Biochemist: The surface this nanobody covers is a mostly helical patch, with an adjoining loop, on a bacterial ABM domain-containing protein.

The target sequence is: MVIEIATIYVKEEAEVEFVTDFAKGLEVLNRQPGCQGLRWGKRVEPELAYVLEVEWTNIEDHFNFRGTEDYVTFGGFFRQYLSQPPEVVHFEPDN

The starting nanobody is: EVQLVESGGGLVQPGGSLRLSCAASGRTDRTLAMAWFRQAPGQEREFVAGIIFRDGKTLYADSVRGRFTNSRDNSKNTLYLQMNSLRAEDTAVYYCAATRDYILDIDDFYFGIDYWGQGTLVTVSS

This is the structural model for those sequences.
Amino acid sequence: MVIEIATIYVKEEAEVEFVTDFAKGLEVLNRQPGCQGLRWGKRVEPELAYVLEVEWTNIEDHFNFRGTEDYVTFGGFFRQYLSQPPEVVHFEPDN
Amino acid sequence: EVQLVESGGGLVQPGGSLRLSCAASGRTDRTLAMAWFRQAPGQEREFVAGIIFRDGKTLYADSVRGRFTNSRDNSKNTLYLQMNSLRAEDTAVYYCAATRDYILDIDDFYFGIDYWGQGTLVTVSS
């Protein structure tokens, strides 16, 4: 099991649209093979950002998703609202 | 793990030509596209040219269209950038890049690069 943490930087003027459309995009992500669950929310610290946490069965399931047309569909819901590319890390939970 | 090694940079006069090479090695079986980016001093890294492996489609930034040709030698796992009619504004460090992302458009390259080379300097000067 691997946890993906994505930090998503959003244009200040587009936050309302981002929240609406990102939620629609997450339906694509939620149905992907190996996606065990996800949650997301607004980062508390300064500079507007959202954090997406995805539980993957293994890291290969995330990489397989990235190689599909669904990945472009997913990004197409919200990437126009981003102020910079997302920052993504993965970790293996200890427990 | 994919390693990318660029070569072919150098000093050239305006109107001249250079050919850049990028040798890819390691675990390349999941790589779906490769591209060239460049970065001039004080500027952000920008897309130059890309190739999508599934159909061989090539994509070019407007500023280089018609002057640069991106190509790939599958047998040597090598990406080439033929640069003709070079201009002073083409002066930059050129980076080879590779991705495991599904790519439809130039913007997709900006969001999904997994591996970068160290870069090769191209200087266009009279």

How should I read the comparisons?

Structural biologist: The structures and the effect of each replacement are computed predictions, not measurements. Each candidate is made from the running best and compared with it. Numbering is sequential along each chain, with no antibody scheme.

Biochemist: What does Y102R, in the binder's CDR3, do?

Structural biologist: It gives a predicted loss. The tyrosine lies against target G67, T68, E69 and V72, and its backbone hydrogen-bonds to that of target R66. The arginine version cannot be placed reliably, so I can only infer that a flexible, charged chain substitutes poorly for the ring.

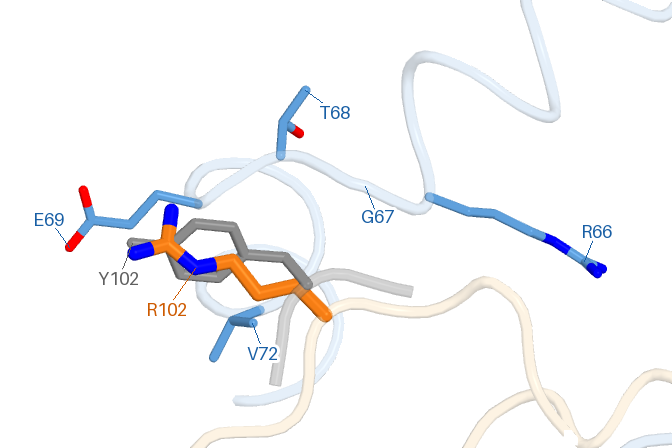
Binder Y102R near target R66, G67, T68, E69 and V72, with the old side chain gray, the new one orange and target residues blue. These views use one predicted model apiece and draw its polar contacts as dashes; the discussion ignores those that don't recur across predictions.

Biochemist: And L104F, further along that loop?

Structural biologist: Predicted binding is weaker. Binder L104 rests on V72 in a target helix. Phenylalanine is also hydrophobic, but its larger, rigid ring may not fit there, though its position is too uncertain to show a clash.

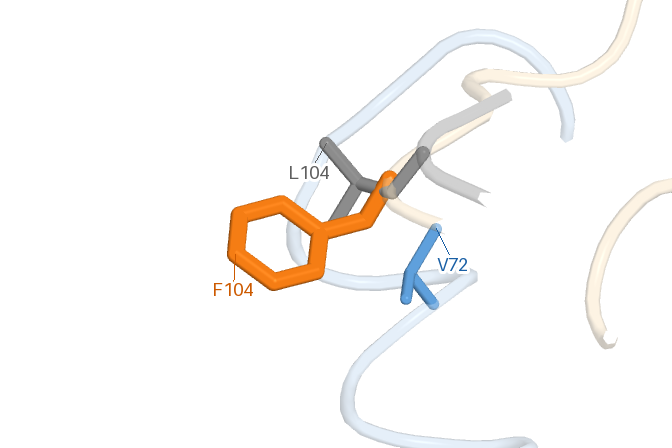
Binder L104F beside target V72.

Biochemist: How does Y102K fare?

Structural biologist: It is expected to hurt. Lysine could in principle pair with target E69, but no dependable arrangement emerges. As with arginine, a positive charge seems not to make up for the tyrosine's broad contact.

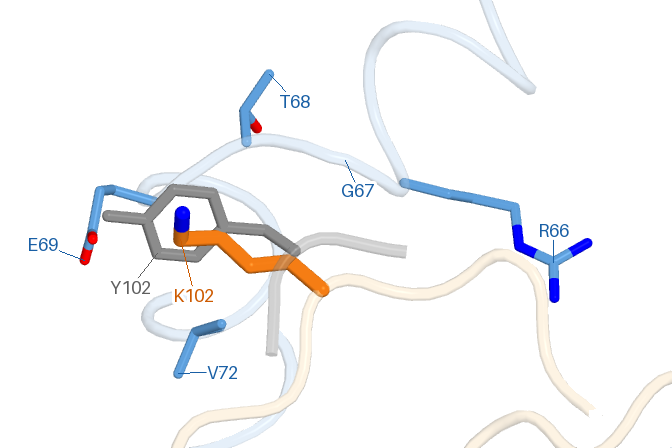
Binder Y102K with target R66, G67, T68, E69 and V72.

Biochemist: What about G112R, also in CDR3?

Structural biologist: That is a predicted loss. The glycine backbone hydrogen-bonds to target R66, while the new contacts are uncertain. Arginine would bring bulk and positive charge near a positive target residue, and either might be unwelcome.

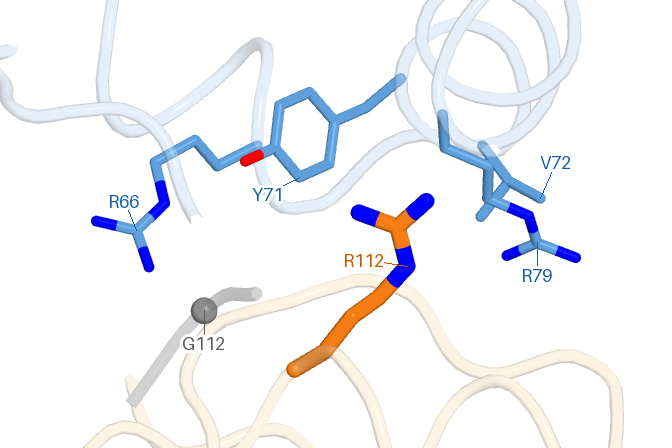
Binder G112R with target R66, Y71, V72 and R79.

Biochemist: Over in CDR1, what happens with L32A?

Structural biologist: Predicted binding is about the same, so the starting design remains the running best. The leucine touches target G67, and the alanine has no reliable placement. Since trimming the side chain has little effect, that contact probably contributes little.

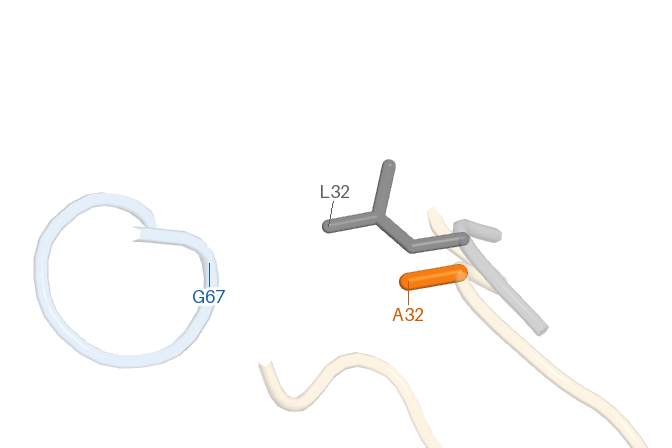
Binder L32A beside target G67.

Biochemist: And L32R at the same position?

Structural biologist: The prediction is essentially unchanged, and leucine stays. Arginine keeps the contact with target G67 and adds a hydrogen bond to the backbone of target F63. An extra bond need not help, perhaps because polar groups give up water to form it.

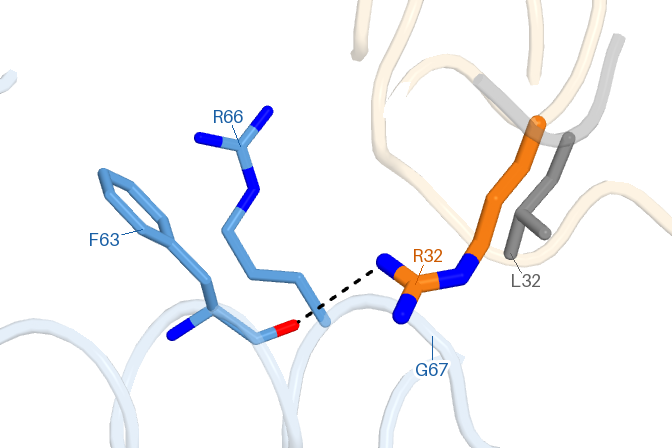
Binder L32R with target F63, R66 and G67.

Biochemist: What does L104V do in CDR3?

Structural biologist: It brings a predicted gain and becomes the running best. Valine sits against target V72 just as leucine does, so the contacts alone do not explain it. Together with the phenylalanine result, it suggests that this spot suits a compact hydrophobic side chain.

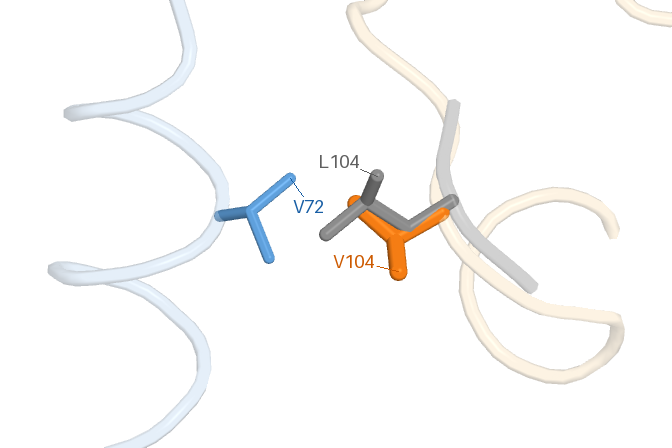
Binder L104V beside target V72.

Biochemist: With V104 carried forward, how does G112E compare?

Structural biologist: Predicted binding is much weaker. In the running best, the glycine only grazes target R66. Glutamate might seem a natural partner for that arginine, yet it finds no trustworthy placement. With both charges disfavored, I suspect the loop needs glycine's small size or backbone freedom.

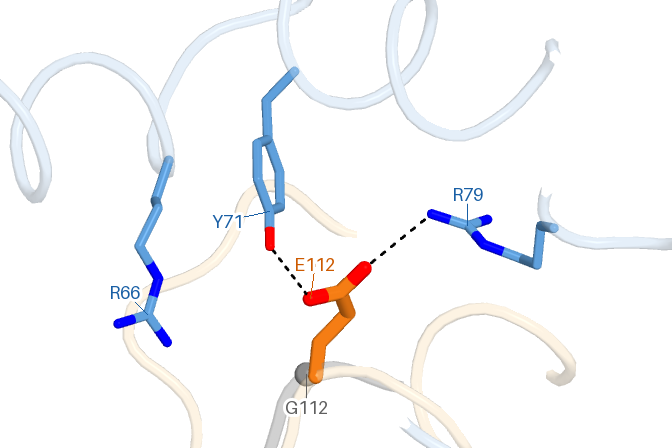
Binder G112E with target R66, Y71 and R79.

Biochemist: What about F111W, next door?

Structural biologist: This replacement is expected to enhance affinity, and it joins V104 in the running best. Phenylalanine lies against target R79, P85 and P86. Tryptophan keeps those partners and also reaches L82 and Q84. Its larger ring plausibly covers more of the target loop, where leucine and prolines offer nonpolar surface.

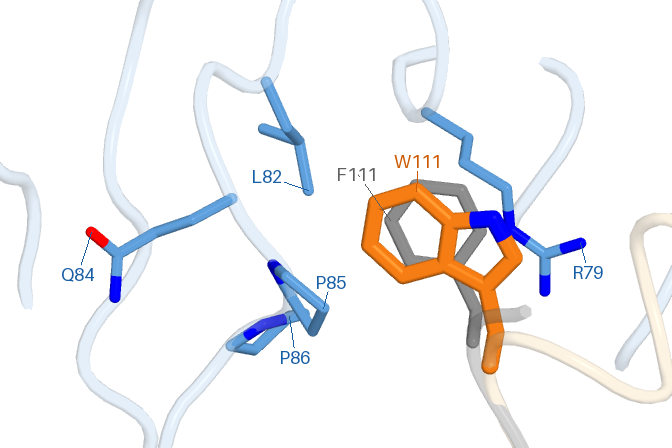
Binder F111W with target R79, L82, Q84, P85 and P86.

Biochemist: How does the candidate with D108E, in CDR3, do?

Structural biologist: It is expected to reduce affinity. The aspartate forms a salt bridge with target R79, which glutamate retains while also touching target V72. Those contacts do not account for the loss, although holding a longer, charged chain beside a nonpolar valine could carry a cost.

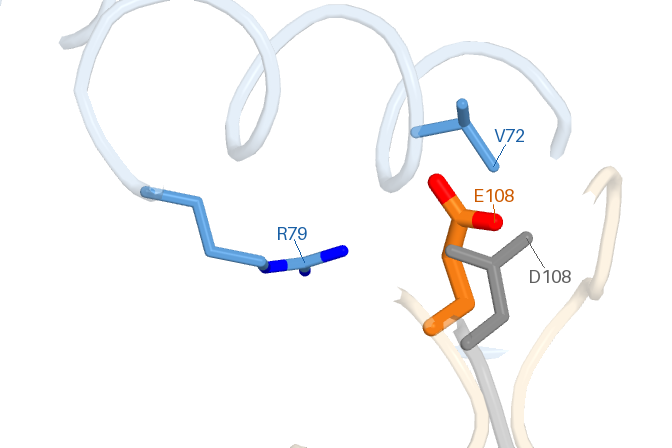
Binder D108E with target V72 and R79.

Biochemist: What is the result for Y102T?

Structural biologist: A large predicted loss. The tyrosine still spans target G67 through E69 and reaches V72, whereas the threonine's position is unresolved. Threonine has a hydroxyl too, but it is probably too short to cover that stretch.

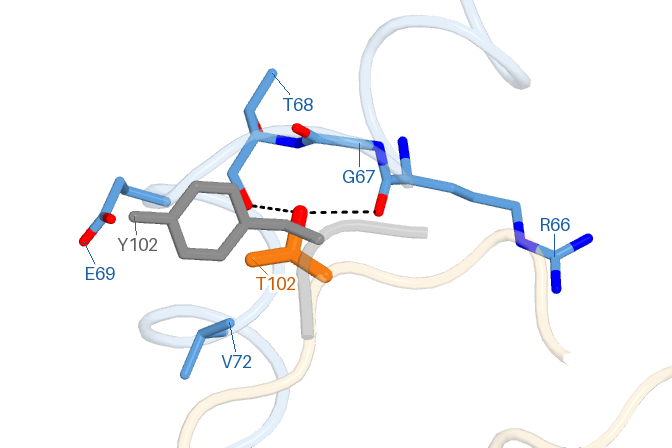
Binder Y102T near target R66, G67, T68, E69 and V72.

Biochemist: And Y102F?

Structural biologist: Predicted binding is far weaker here as well. Phenylalanine lacks only the hydroxyl, yet the tyrosine's contacts give way to an uncertain arrangement. I infer that ring and hydroxyl matter together, though the running best shows no hydrogen bond from that hydroxyl to explain so large an effect.

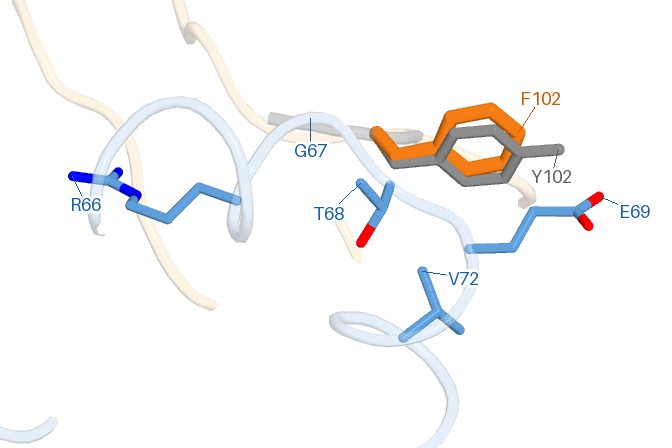
Binder Y102F alongside target R66, G67, T68, E69 and V72.

Biochemist: Back in CDR1, what does R30K do?

Structural biologist: It is expected to help, and it is carried forward with V104 and W111. The arginine makes a salt bridge with target E60, while lysine merely brushes target N64. The contacts leave the gain unexplained, but they suggest that this particular bridge is dispensable.

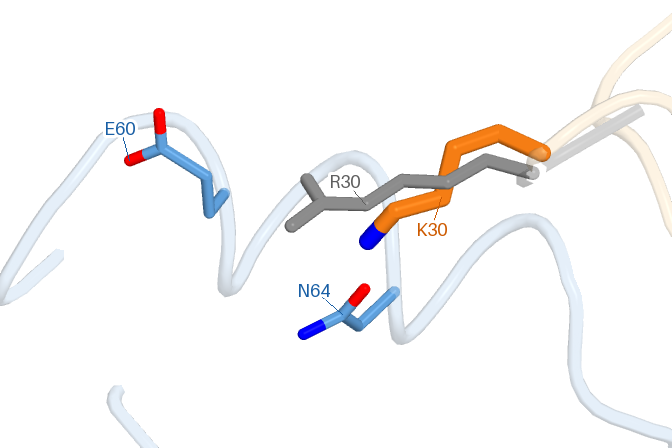
Binder R30K with target E60 and N64.

Biochemist: How about D101Q in CDR3?

Structural biologist: Predicted binding hardly moves, so D101 stays. Aspartate lies against target R66 and Y71 and forms a salt bridge with R66. Glutamine keeps the Y71 contact and hydrogen-bonds to R66, while the backbone of binder G112 also gains a bond to R66. Those neutral bonds may offset the missing charge pair.

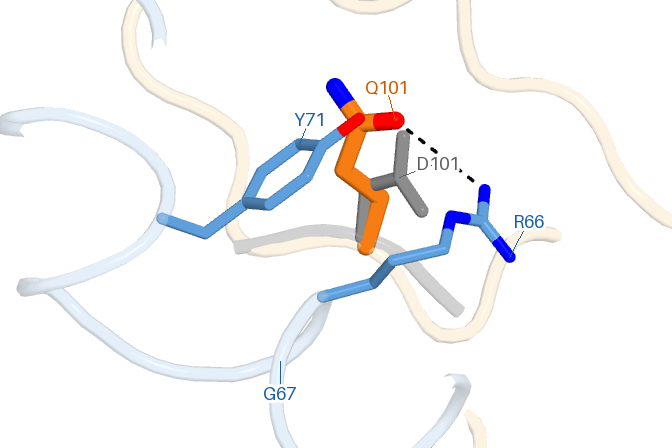
Binder D101Q with target R66, G67 and Y71.

Biochemist: What happens with D108M?

Structural biologist: Predicted binding is stronger, making this candidate the running best. Methionine gives up the aspartate's salt bridge to target R79 and settles against target Y71 and V72. Meanwhile, binder D105 takes over pairing with R79. The likely benefit is added hydrophobic contact with the arginine still paired, which also fits the poorer showing of charged glutamate here.

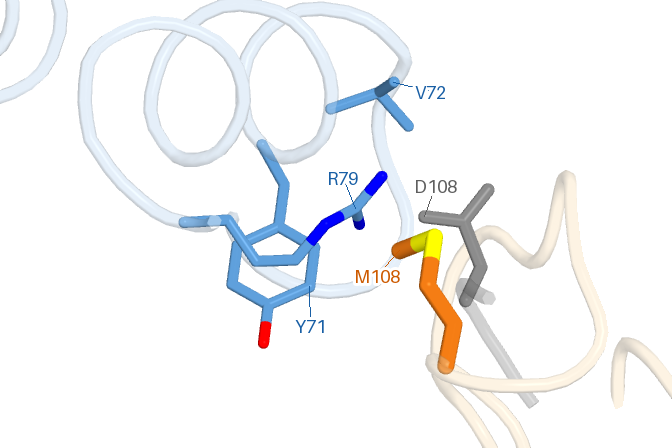
Binder D108M with target Y71, V72 and R79.

Biochemist: And G56D, in CDR2?

Structural biologist: There is no appreciable predicted change, and glycine is kept. Neither residue makes a lasting contact with the target, so the added charge presumably has nothing there to act on.

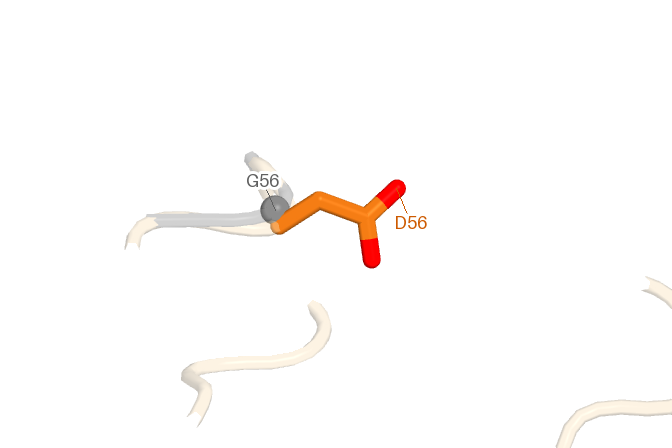
Binder G56D, with no target residue near enough to be drawn.

Biochemist: What does Y102R do in the present running best?

Structural biologist: It is expected to hurt badly. Here the tyrosine also hydrogen-bonds to target E69. Arginine keeps the backbone bond to target R66 and the contacts with G67, T68, E69 and V72, and forms a salt bridge with E69. Elsewhere, binder D101 gains a hydrogen bond to target Y71 and binder D114 a salt bridge to R66, but binder M108 loses its contact with Y71. That lost packing may contribute, though the contacts do not fully explain the drop. More polar pairings apparently cannot stand in for the tyrosine's fit.

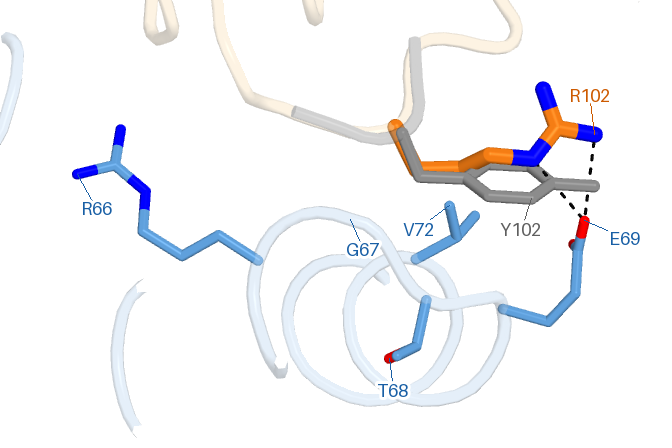
Binder Y102R shown with target R66, G67, T68, E69 and V72.

Biochemist: Which design comes out best overall?

Structural biologist: The one carrying R30K, L104V, D108M and F111W. Its predicted binding is much stronger than that of the starting nanobody, with moderate confidence in the modelled interface.

Its sequence is: EVQLVESGGGLVQPGGSLRLSCAASGRTDKTLAMAWFRQAPGQEREFVAGIIFRDGKTLYADSVRGRFTNSRDNSKNTLYLQMNSLRAEDTAVYYCAATRDYIVDIDMFYWGIDYWGQGTLVTVSS

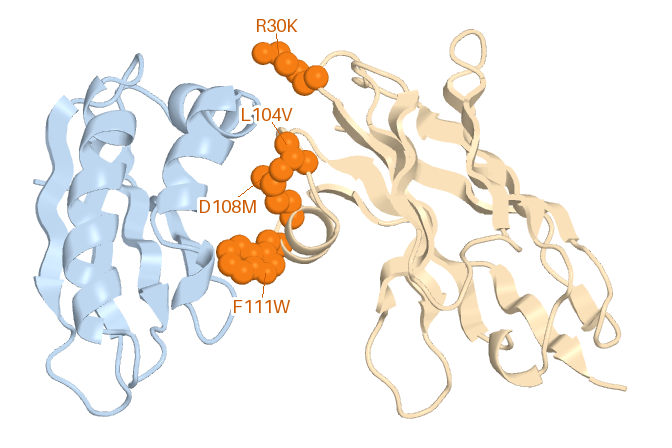
The whole final complex, with the target pale blue, the binder pale orange and the side chains that differ from the start as orange spheres.

Biochemist: So what does this target want from a binder?

Structural biologist: The predictions favor an interface carried mainly by CDR3. They prefer tyrosine at binder position 102, lying along target G67 to E69 and against V72, with hydrogen bonds to E69 and the R66 backbone. Around it, they favor hydrophobic side chains sized to each site: compact valine at 104 against target V72, methionine at 108 across Y71 and V72, and broad tryptophan at 111 over R79, L82, P85 and P86.

Complementary charges accompany that packing. Binder R100 pairs with target E60, binder D105 with target R79, and binder D101 with target R66. The first two are untested by replacement, and glutamine serves about as well at 101. Outside CDR3, lysine is preferred to arginine at binder position 30, while 32 and 56 seem indifferent to the replacements tried.

The predictions argue against replacing binder Y102, even with phenylalanine, and against a bulky ring at 104, glutamate at 108, or a long side chain of either charge in place of G112.